Changes to a nanobody against RecO

The target was the DNA repair protein RecO from an unclassified Desulfotomaculum: MKLYKTDALVLRNLNRGDTDQLLVLFSLEYGKLKVIAHGSRKITSRKRGAVQPLTLTRFLIHRGRYLDSVRQCEELESFPELFLRMDRICYASYAVELVENSTVEGEANQILFAALVEALRQLGKGDPEIVARAFALKLITLTGYKPLLDLCAKCRKDLTGKALAFSPSAGGFLCADCAREKSEDQMVKCHRGTLETIKLMLAWELSKLGQLRVDAKIRGELYFVLKLHLEYHLGYRCATEMLIEKLKYRNNRYGLKL

The starting nanobody, numbered sequentially along its chain: QVQLVESGGGLVQAGGSLRLSCAASGSISSIDYMGWYRQAPGKERELVAAIRTGSTSTYYADSVKGRFTISRDNAKNTVYLQMNSLKPEDTAVYYCAALDLNELTMYWGQGTQVTVSS

Predicted starting complex, target first:
């Protein structure tokens, strides 16, 4: 029998039978894991809080033949500032969904783990959309899909001028001339400010991004750039984005803020 | 899938107390947080208090801290808001809310009126 310890963020929990939960964890030492938490749904279970989504928990795990199981767990951090605003919760769930769908089970990425934990802390302090988009760019970089930012992705000349485009199939930004050729299947028209904002988000620590001012036009372009890039390179469509849009509509209708 | 029923609102003089109850039914095992929001006339709905369903972790808005206490009866799937030292500024419709983090779904009750007179 073999026991191992790791700190992990609970990405999801799924009900199993009457009292158990299957946990999807992102762990410091062992990457993404699936483990069973026996009895965690019981009213008297001491595991119940420590295995909720968006919780950083220290686990003692027993290696099983087919499925590892939680032996002990201790809640380390629950990120309480997230629960003050629904938009913070939504963007935290966005970050978690990206990690779950961009990582390989069992492959550690300690830099990405640290970035995810820091993102959850910073979502409670700054503009949650900006923090989440910066995290997504860092994640894309840490998983090997960083877009080309310094040169036109097609002609390889310096990117000059104010009017650019982003092409996920070309792997980066295009100059105006290459964008006009329309040789790419999908493009997002982008102002230079969007390119410069992406560069800053990649260069700065998440903790410093509270200083970054981003207007609505650039926010919209960032959304489409990230959406298309993730869909093209990872084959991944973010379900949380759809829910964020739906919640924004309901908040306007009921007078609630995200 | 989740239904929330509030009770316990009413008219009370300043300095008085009320206890709100919120009974949850349906697919409640998926609920990660429960809480109370309030909306005064002409104002936006605001979070008053919240509790994690799997722990003792609680949150309170600054305006009610020290006067209000949120609690949960796990056996009854009921969340309570004990409101002490009530002020006229506490007058609002109080809504129970429940959050499913896996589905990113917020469930709401119908609301209960609390009126605090001078």
């Amino acid at each position: 029998m073999k026991l191992y310890k790791t700190d992990a963020l609970v990405l999801r929990n799924l009900n199993r039978g009457d009292t158990d939960q299957l946990l999807v964890l992102f762990s410091l030492e062992y990457g993404k894991l699936k483990v069973i938490a026996h009895g965690s749904r019981k009213i008297t279970s001491r595991k119940r809080g420590a295995v909720q989504p968006l919780t950083l928990t220290r686990f003692l795990i027993h290696r099983g033949r087919y499925l590892d199981s939680v032996r002990q767990c201790e809640e380390l951090e629950s990120f309480p500032e997230l629960f003050l605003r629904m938009d913070r919760i939504c963007y935290a769930s966005y970050a978690v969904e990206l990690v779950e769908n961009s990582t390989v089970e069992g492959e550690a990425n300690q830099i990405l783990f640290a970035a995810l934990v820091e993102a959850l802390r910073q979502l409670g302090k700054g503009d949650p959309e900006i923090v989440a988009r910066a995290f997504a760019l860092k994640l894309i970089t840490l998983t090997g899909y960083k877009p080309l930012l310094d040169l036109c992705a097609k002609c390889r000349k310096d990117l000059t001028g104010k009017a650019l485009a982003f092409s996920p199939s070309a792997g980066g930004f295009l100059c105006a001339d290459c964008a006009r050729e329309k040789s790419e299947d999908q493009m997002v028209k982008c102002h230079r400010g969007t390119l410069e904002t992406i560069k800053l988000m990649l260069a700065w620590e998440l903790s410093k991004l509270g200083q970054l001012r981003v207007d609505a036009k650039i926010r919209g372009e960032l959304y489409f750039v990230l959406k298309l890039h993730l869909e093209y390179h990872l084959g991944y469509r973010c379900a949380t984005e759809m829910l964020i849009e739906k919640l924004k509509y309901r908040n306007n209708r009921y007078g609630l803020k995200l | 899938q989740v239904q929330l029923v509030e009770s316990g609102g009413g008219l009370v003089q300043a300095g008085g107390s009320l206890r709100l109850s919120c009974a949850a039914s349906g697919s409640i095992s998926s609920i990660d947080y429960m809480g109370w929001y309030r909306q005064a006339p002409g104002k936006e709905r605001e979070l008053v208090a919240a509790i994690r369903t799997g722990s003792t972790s609680t949150y309170y808005a600054d305006s009610v801290k020290g006067r209000f206490t949120i609690s949960r009866d796990n056996a009854k799937n009921t969340v309570y808001l004990q409101m002490n030292s009530l002020k006229p500024e506490d007058t609002a419709v109080y809504y129970c809310a429940a959050l499913d983090l896996n589905e990113l779904t917020m469930y709401w009750g119908q609301g209960t009126q609390v009126t605090v007179s001078s």

All structures and binding outcomes here were computed, not measured.

With Y33H in the binder, predicted binding stayed about where it was. Y33, in CDR1, had packed against target F83, and histidine did the same, although framework N74 lost touch with target I43. A smaller ring appeared to serve about as well, and the starting design remained the current lead.

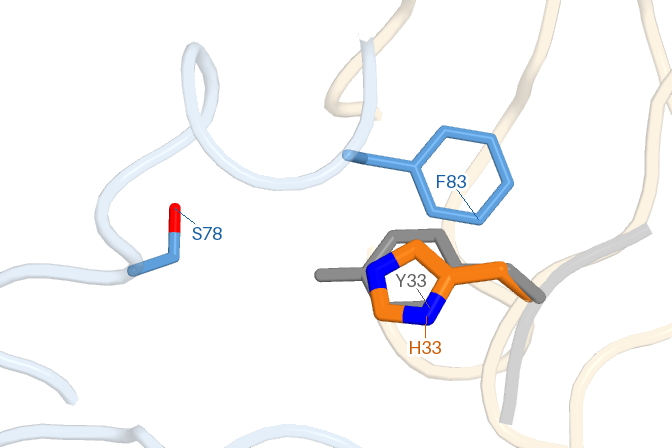
Y33H beside target S78 and F83, with the old side chain in gray, the new one in orange and target residues in blue. Only one of the repeated predictions is pictured each time, with dashes for its possible hydrogen bonds; the text follows the consensus of the predictions, so the two can differ.

N102Y made for a worse binder in the prediction and was dropped. In CDR3, N102 had hydrogen-bonded to both the backbone and side chain of target N13. The variant could not be placed reliably on the target, so its contacts offered no explanation, though tyrosine may have been too bulky beside this strand.

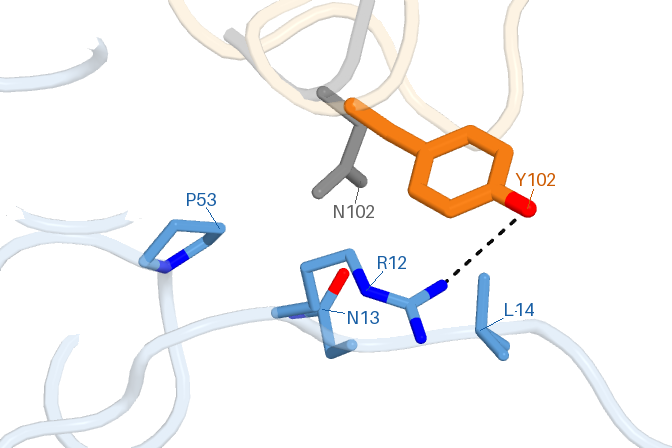
N102Y with target R12, N13, L14 and P53.

Computed against the current lead, S29Y/Y33E was negative for binding and was not kept. In CDR1, Y29 traded the serine's hydrogen bond to target R41 for packing on target I43, while E33 still lay against target F83. Binder T53 gained contact with target R48, but binder G54 lost its backbone hydrogen bond to target G49. A carboxylate is a poor partner for a phenyl ring, though neither change could be blamed alone.

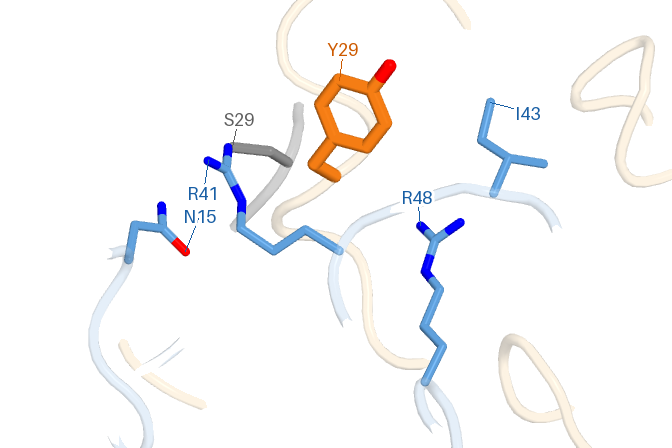
S29Y with target N15, R41, I43 and R48.

Y33W/R52F was likely a large setback and was discarded. Binder R52, in CDR2, had hydrogen-bonded to target Q52, T55 and the G49 backbone, and formed a salt bridge with target E75. Phenylalanine can do none of this, and tryptophan added bulk at the position facing target F83. No dependable binding arrangement emerged.

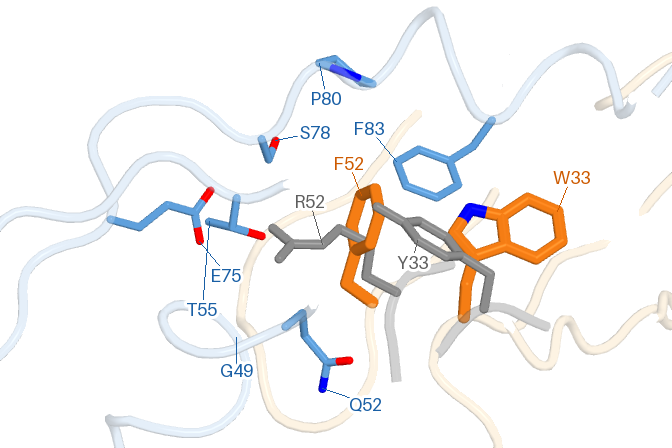
Y33W/R52F with target G49, Q52, T55, E75, S78, P80 and F83.

Under Y33F/R52Y, modelled binding was far worse, again with no trustworthy placement, and the current lead stood. Phenylalanine at 33 removed only a hydroxyl, whereas tyrosine at 52 lacked arginine's charge and flexible reach. Losing the arginine was the likelier cause in both paired variants, but it was never tested alone.

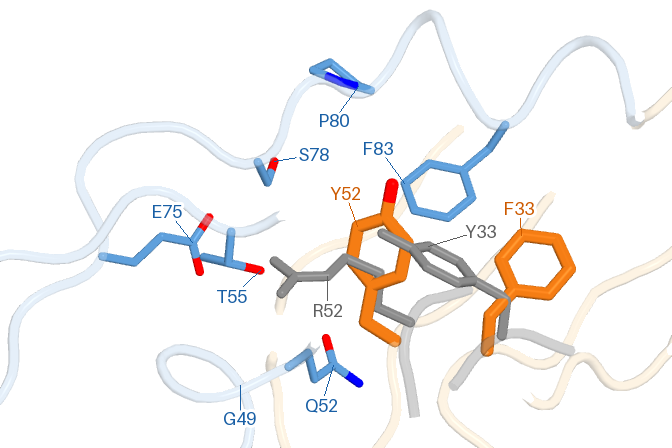
Y33F/R52Y with target G49, Q52, T55, E75, S78, P80 and F83.

Introducing T53R lowered the binder's predicted affinity, so threonine stayed. This CDR2 residue had only grazed target R48 and Q52, and the arginine made a backbone hydrogen bond to the latter. Neighboring binder R52 gave up its hydrogen bonds to target G49 and Q52 for a bond to the target P53 backbone and packing on F83. Binder S29 also lost its bond to target R41. Extra positive charge near target R48 may have been unfavorable.

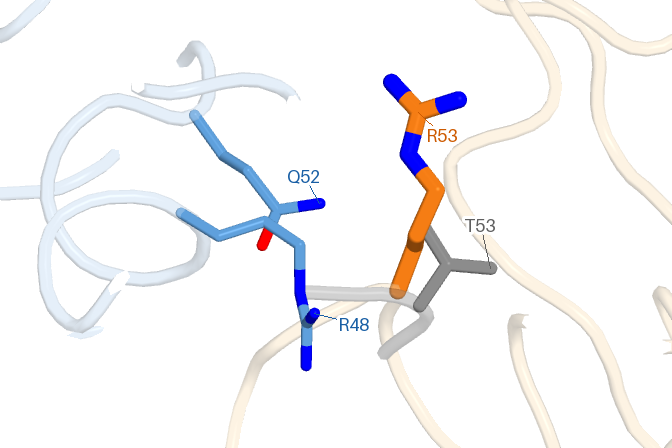
T53R with target R48 and Q52.

With E103P/M106F in CDR3, predicted binding rose greatly, and this variant became the current lead. Neither glutamate nor proline at 103 touched the target consistently. M106 had only brushed target M86, but F106 packed against M86, C90 and L247, a nonpolar helical surface suited to a broad ring. Framework Y37 and W108 also gained contact with target M86, and binder N102 with target R12. The ring offered the most visible explanation, but proline may have helped by stiffening the loop, and the two were not separated.

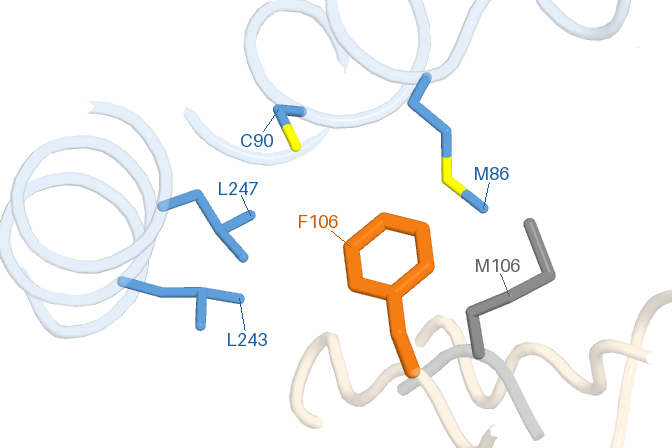
M106F with target M86, C90, L243 and L247.

N102V made for an essentially unchanged binder in the model and was not adopted. Valine kept the packing on target R12, lost the hydrogen bond to the target N13 backbone and added contact with target P53. Binder G54 gained a backbone hydrogen bond to target Q52. Taken with the earlier tyrosine, this suggested that compactness mattered more at 102 than polarity.

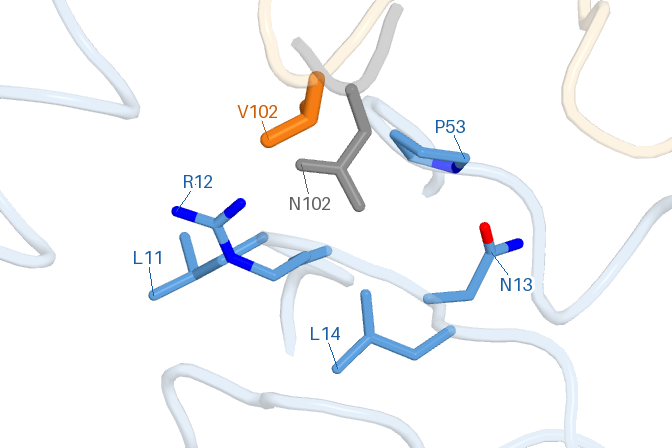
N102V with target L11, R12, N13, L14 and P53.

Computed against the current lead, S29W/S55N was flat for binding, and both serines stayed. S29 by then only skimmed target N15 and R41, and tryptophan did no more. In CDR2, S55 had no consistent partner, and asparagine reached target Q52 and E75 only lightly. Binder G54 again gained a backbone hydrogen bond to target Q52. Larger side chains seemed to find little to grip at these edges.

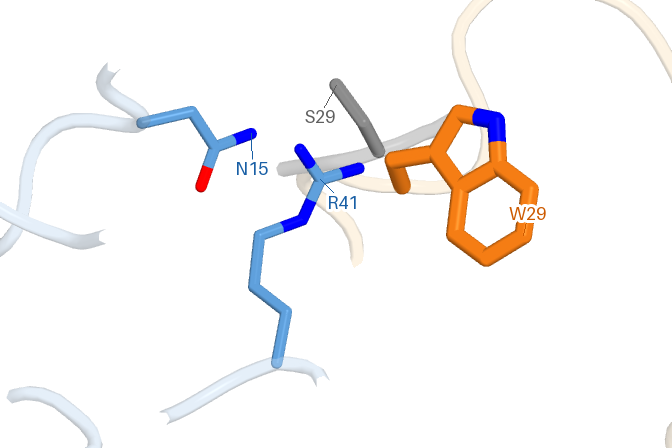
S29W with target N15 and R41.

D32S was likely a setback and was left behind. D32, in CDR1, had made a backbone hydrogen bond to target Q52, whereas serine only grazed target Q52 and P53. Binder R52 also lost its bond to that glutamine, while binder T53 came to pack on it. Since serine has the same backbone, the aspartate side chain may have helped position the loops.

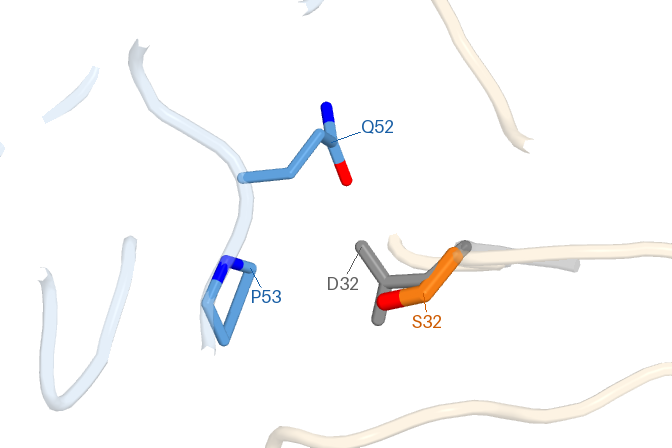
D32S with target Q52 and P53.

Under Y59W, predicted binding was worse, so the tyrosine was retained. Y59, in CDR2, had rested on target P80. Tryptophan kept that contact, hydrogen-bonded to the P80 backbone and extended onto target F83 and L84. These richer contacts did not explain the decline.

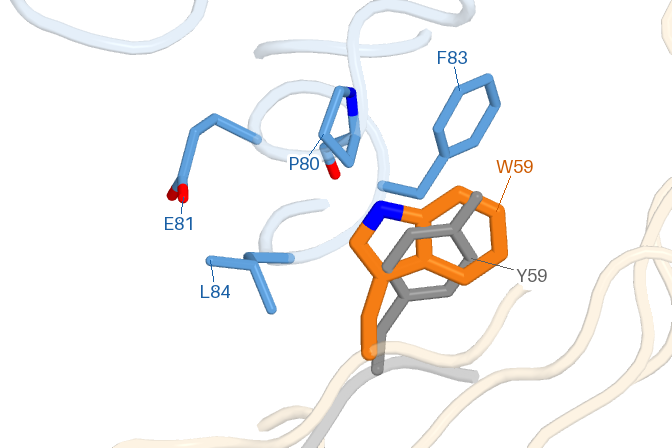
Y59W with target P80, E81, F83 and L84.

Introducing G54A raised the predicted affinity, and the change was carried into the current lead. The CDR2 glycine had bonded backbone to backbone with target G49. Alanine instead made a backbone hydrogen bond to target R48 and packed on target Q52. Binder S29 gained a backbone bond to target N15, and binder Y33 and R52 gained packing on target I89 and F83, respectively. Meanwhile, binder D32 and R52 lost their bonds to target Q52, and R52 its bond to G49. The methyl group may have steadied the loop in a closer fit that outweighed those losses.

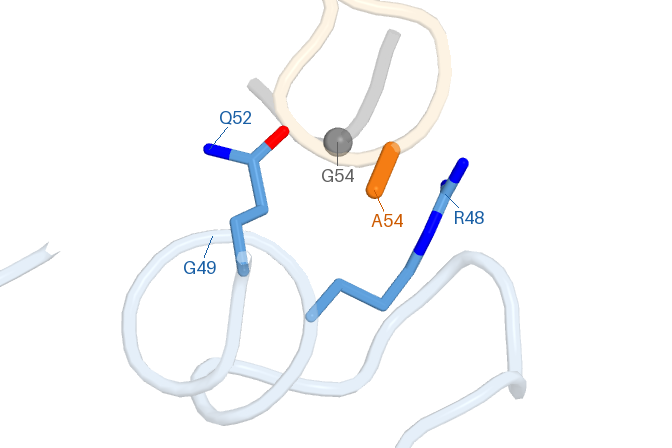
G54A with target R48, G49 and Q52.

With Y33L, modelled binding went up, and this variant became the current lead. The tyrosine had been packing on target F83 and I89 and hydrogen-bonding to the F83 backbone. Leucine kept only the F83 packing, but CDR3 shifted. Binder L101 left target P53 and gained a backbone hydrogen bond to target S93. Binder N102 left target R12 and N13 to bond with the L11 backbone and pack on V96. A compact, wholly nonpolar side chain may have suited F83 while letting CDR3 settle. Smaller size alone seemed insufficient, since histidine had brought no gain in the starting design.

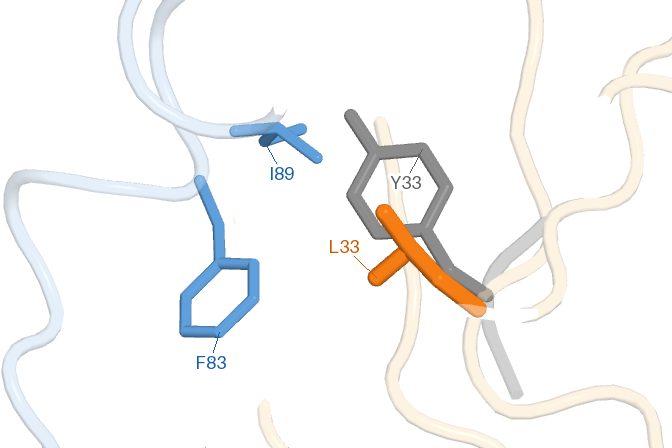
Y33L with target F83 and I89.

F106W made for a binder of about the same predicted strength and was not taken forward. Phenylalanine had packed on target M86, C90, L243 and L247, whereas tryptophan kept only M86 and added I89. Binder L101 and N102 regained target P53 and R12, respectively, but binder D32 lost target P53 and framework R45 lost its hold on target Y254. The larger ring appeared to redistribute contacts without net benefit.

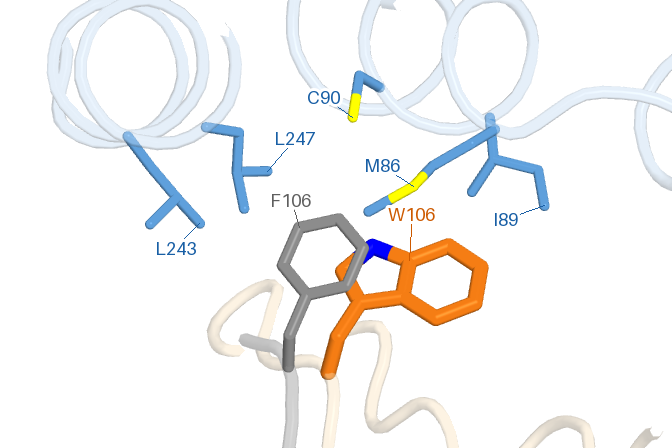
F106W with target M86, I89, C90, L243 and L247.

The best design overall carried Y33L/G54A/E103P/M106F and was predicted to bind far better than the start, with a confidently modelled interface: QVQLVESGGGLVQAGGSLRLSCAASGSISSIDLMGWYRQAPGKERELVAAIRTASTSTYYADSVKGRFTISRDNAKNTVYLQMNSLKPEDTAVYYCAALDLNPLTFYWGQGTQVTVSS

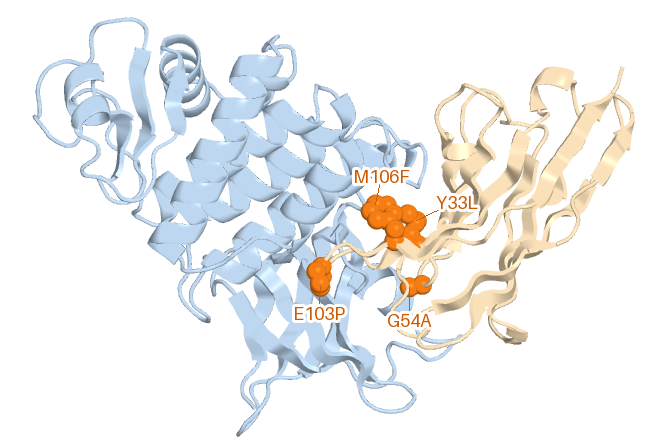
The whole final complex, with the target in pale blue, the binder in pale orange and side chains that differ from the start as orange spheres.

The predictions favored nonpolar coverage of this target's helices. Binder L99, L104 and F106 together covered target M86, I89, C90, L243 and L247. An aromatic ring suited position 106, with phenylalanine, introduced alongside P103, doing as well as tryptophan. Target F83 was best met by leucine at binder 33, with Y59 nearby. The framework contributed too: L47 lay on target L84, while Y37, R45 and W108 gathered around target L256.

Around target R48 and Q52, the predictions favored alanine at binder 54 and keeping D32, R52 and T53. Binder 102 did best with a compact residue, and its asparagine ended up hydrogen-bonded to target E100 and the L11 backbone. The changes to avoid were tyrosine at 102, tryptophan at 59, arginine at 53, serine at 32, and the pairs that put an aromatic ring at 52 or glutamate at 33. Larger side chains at 29 and 55 brought no predicted gain.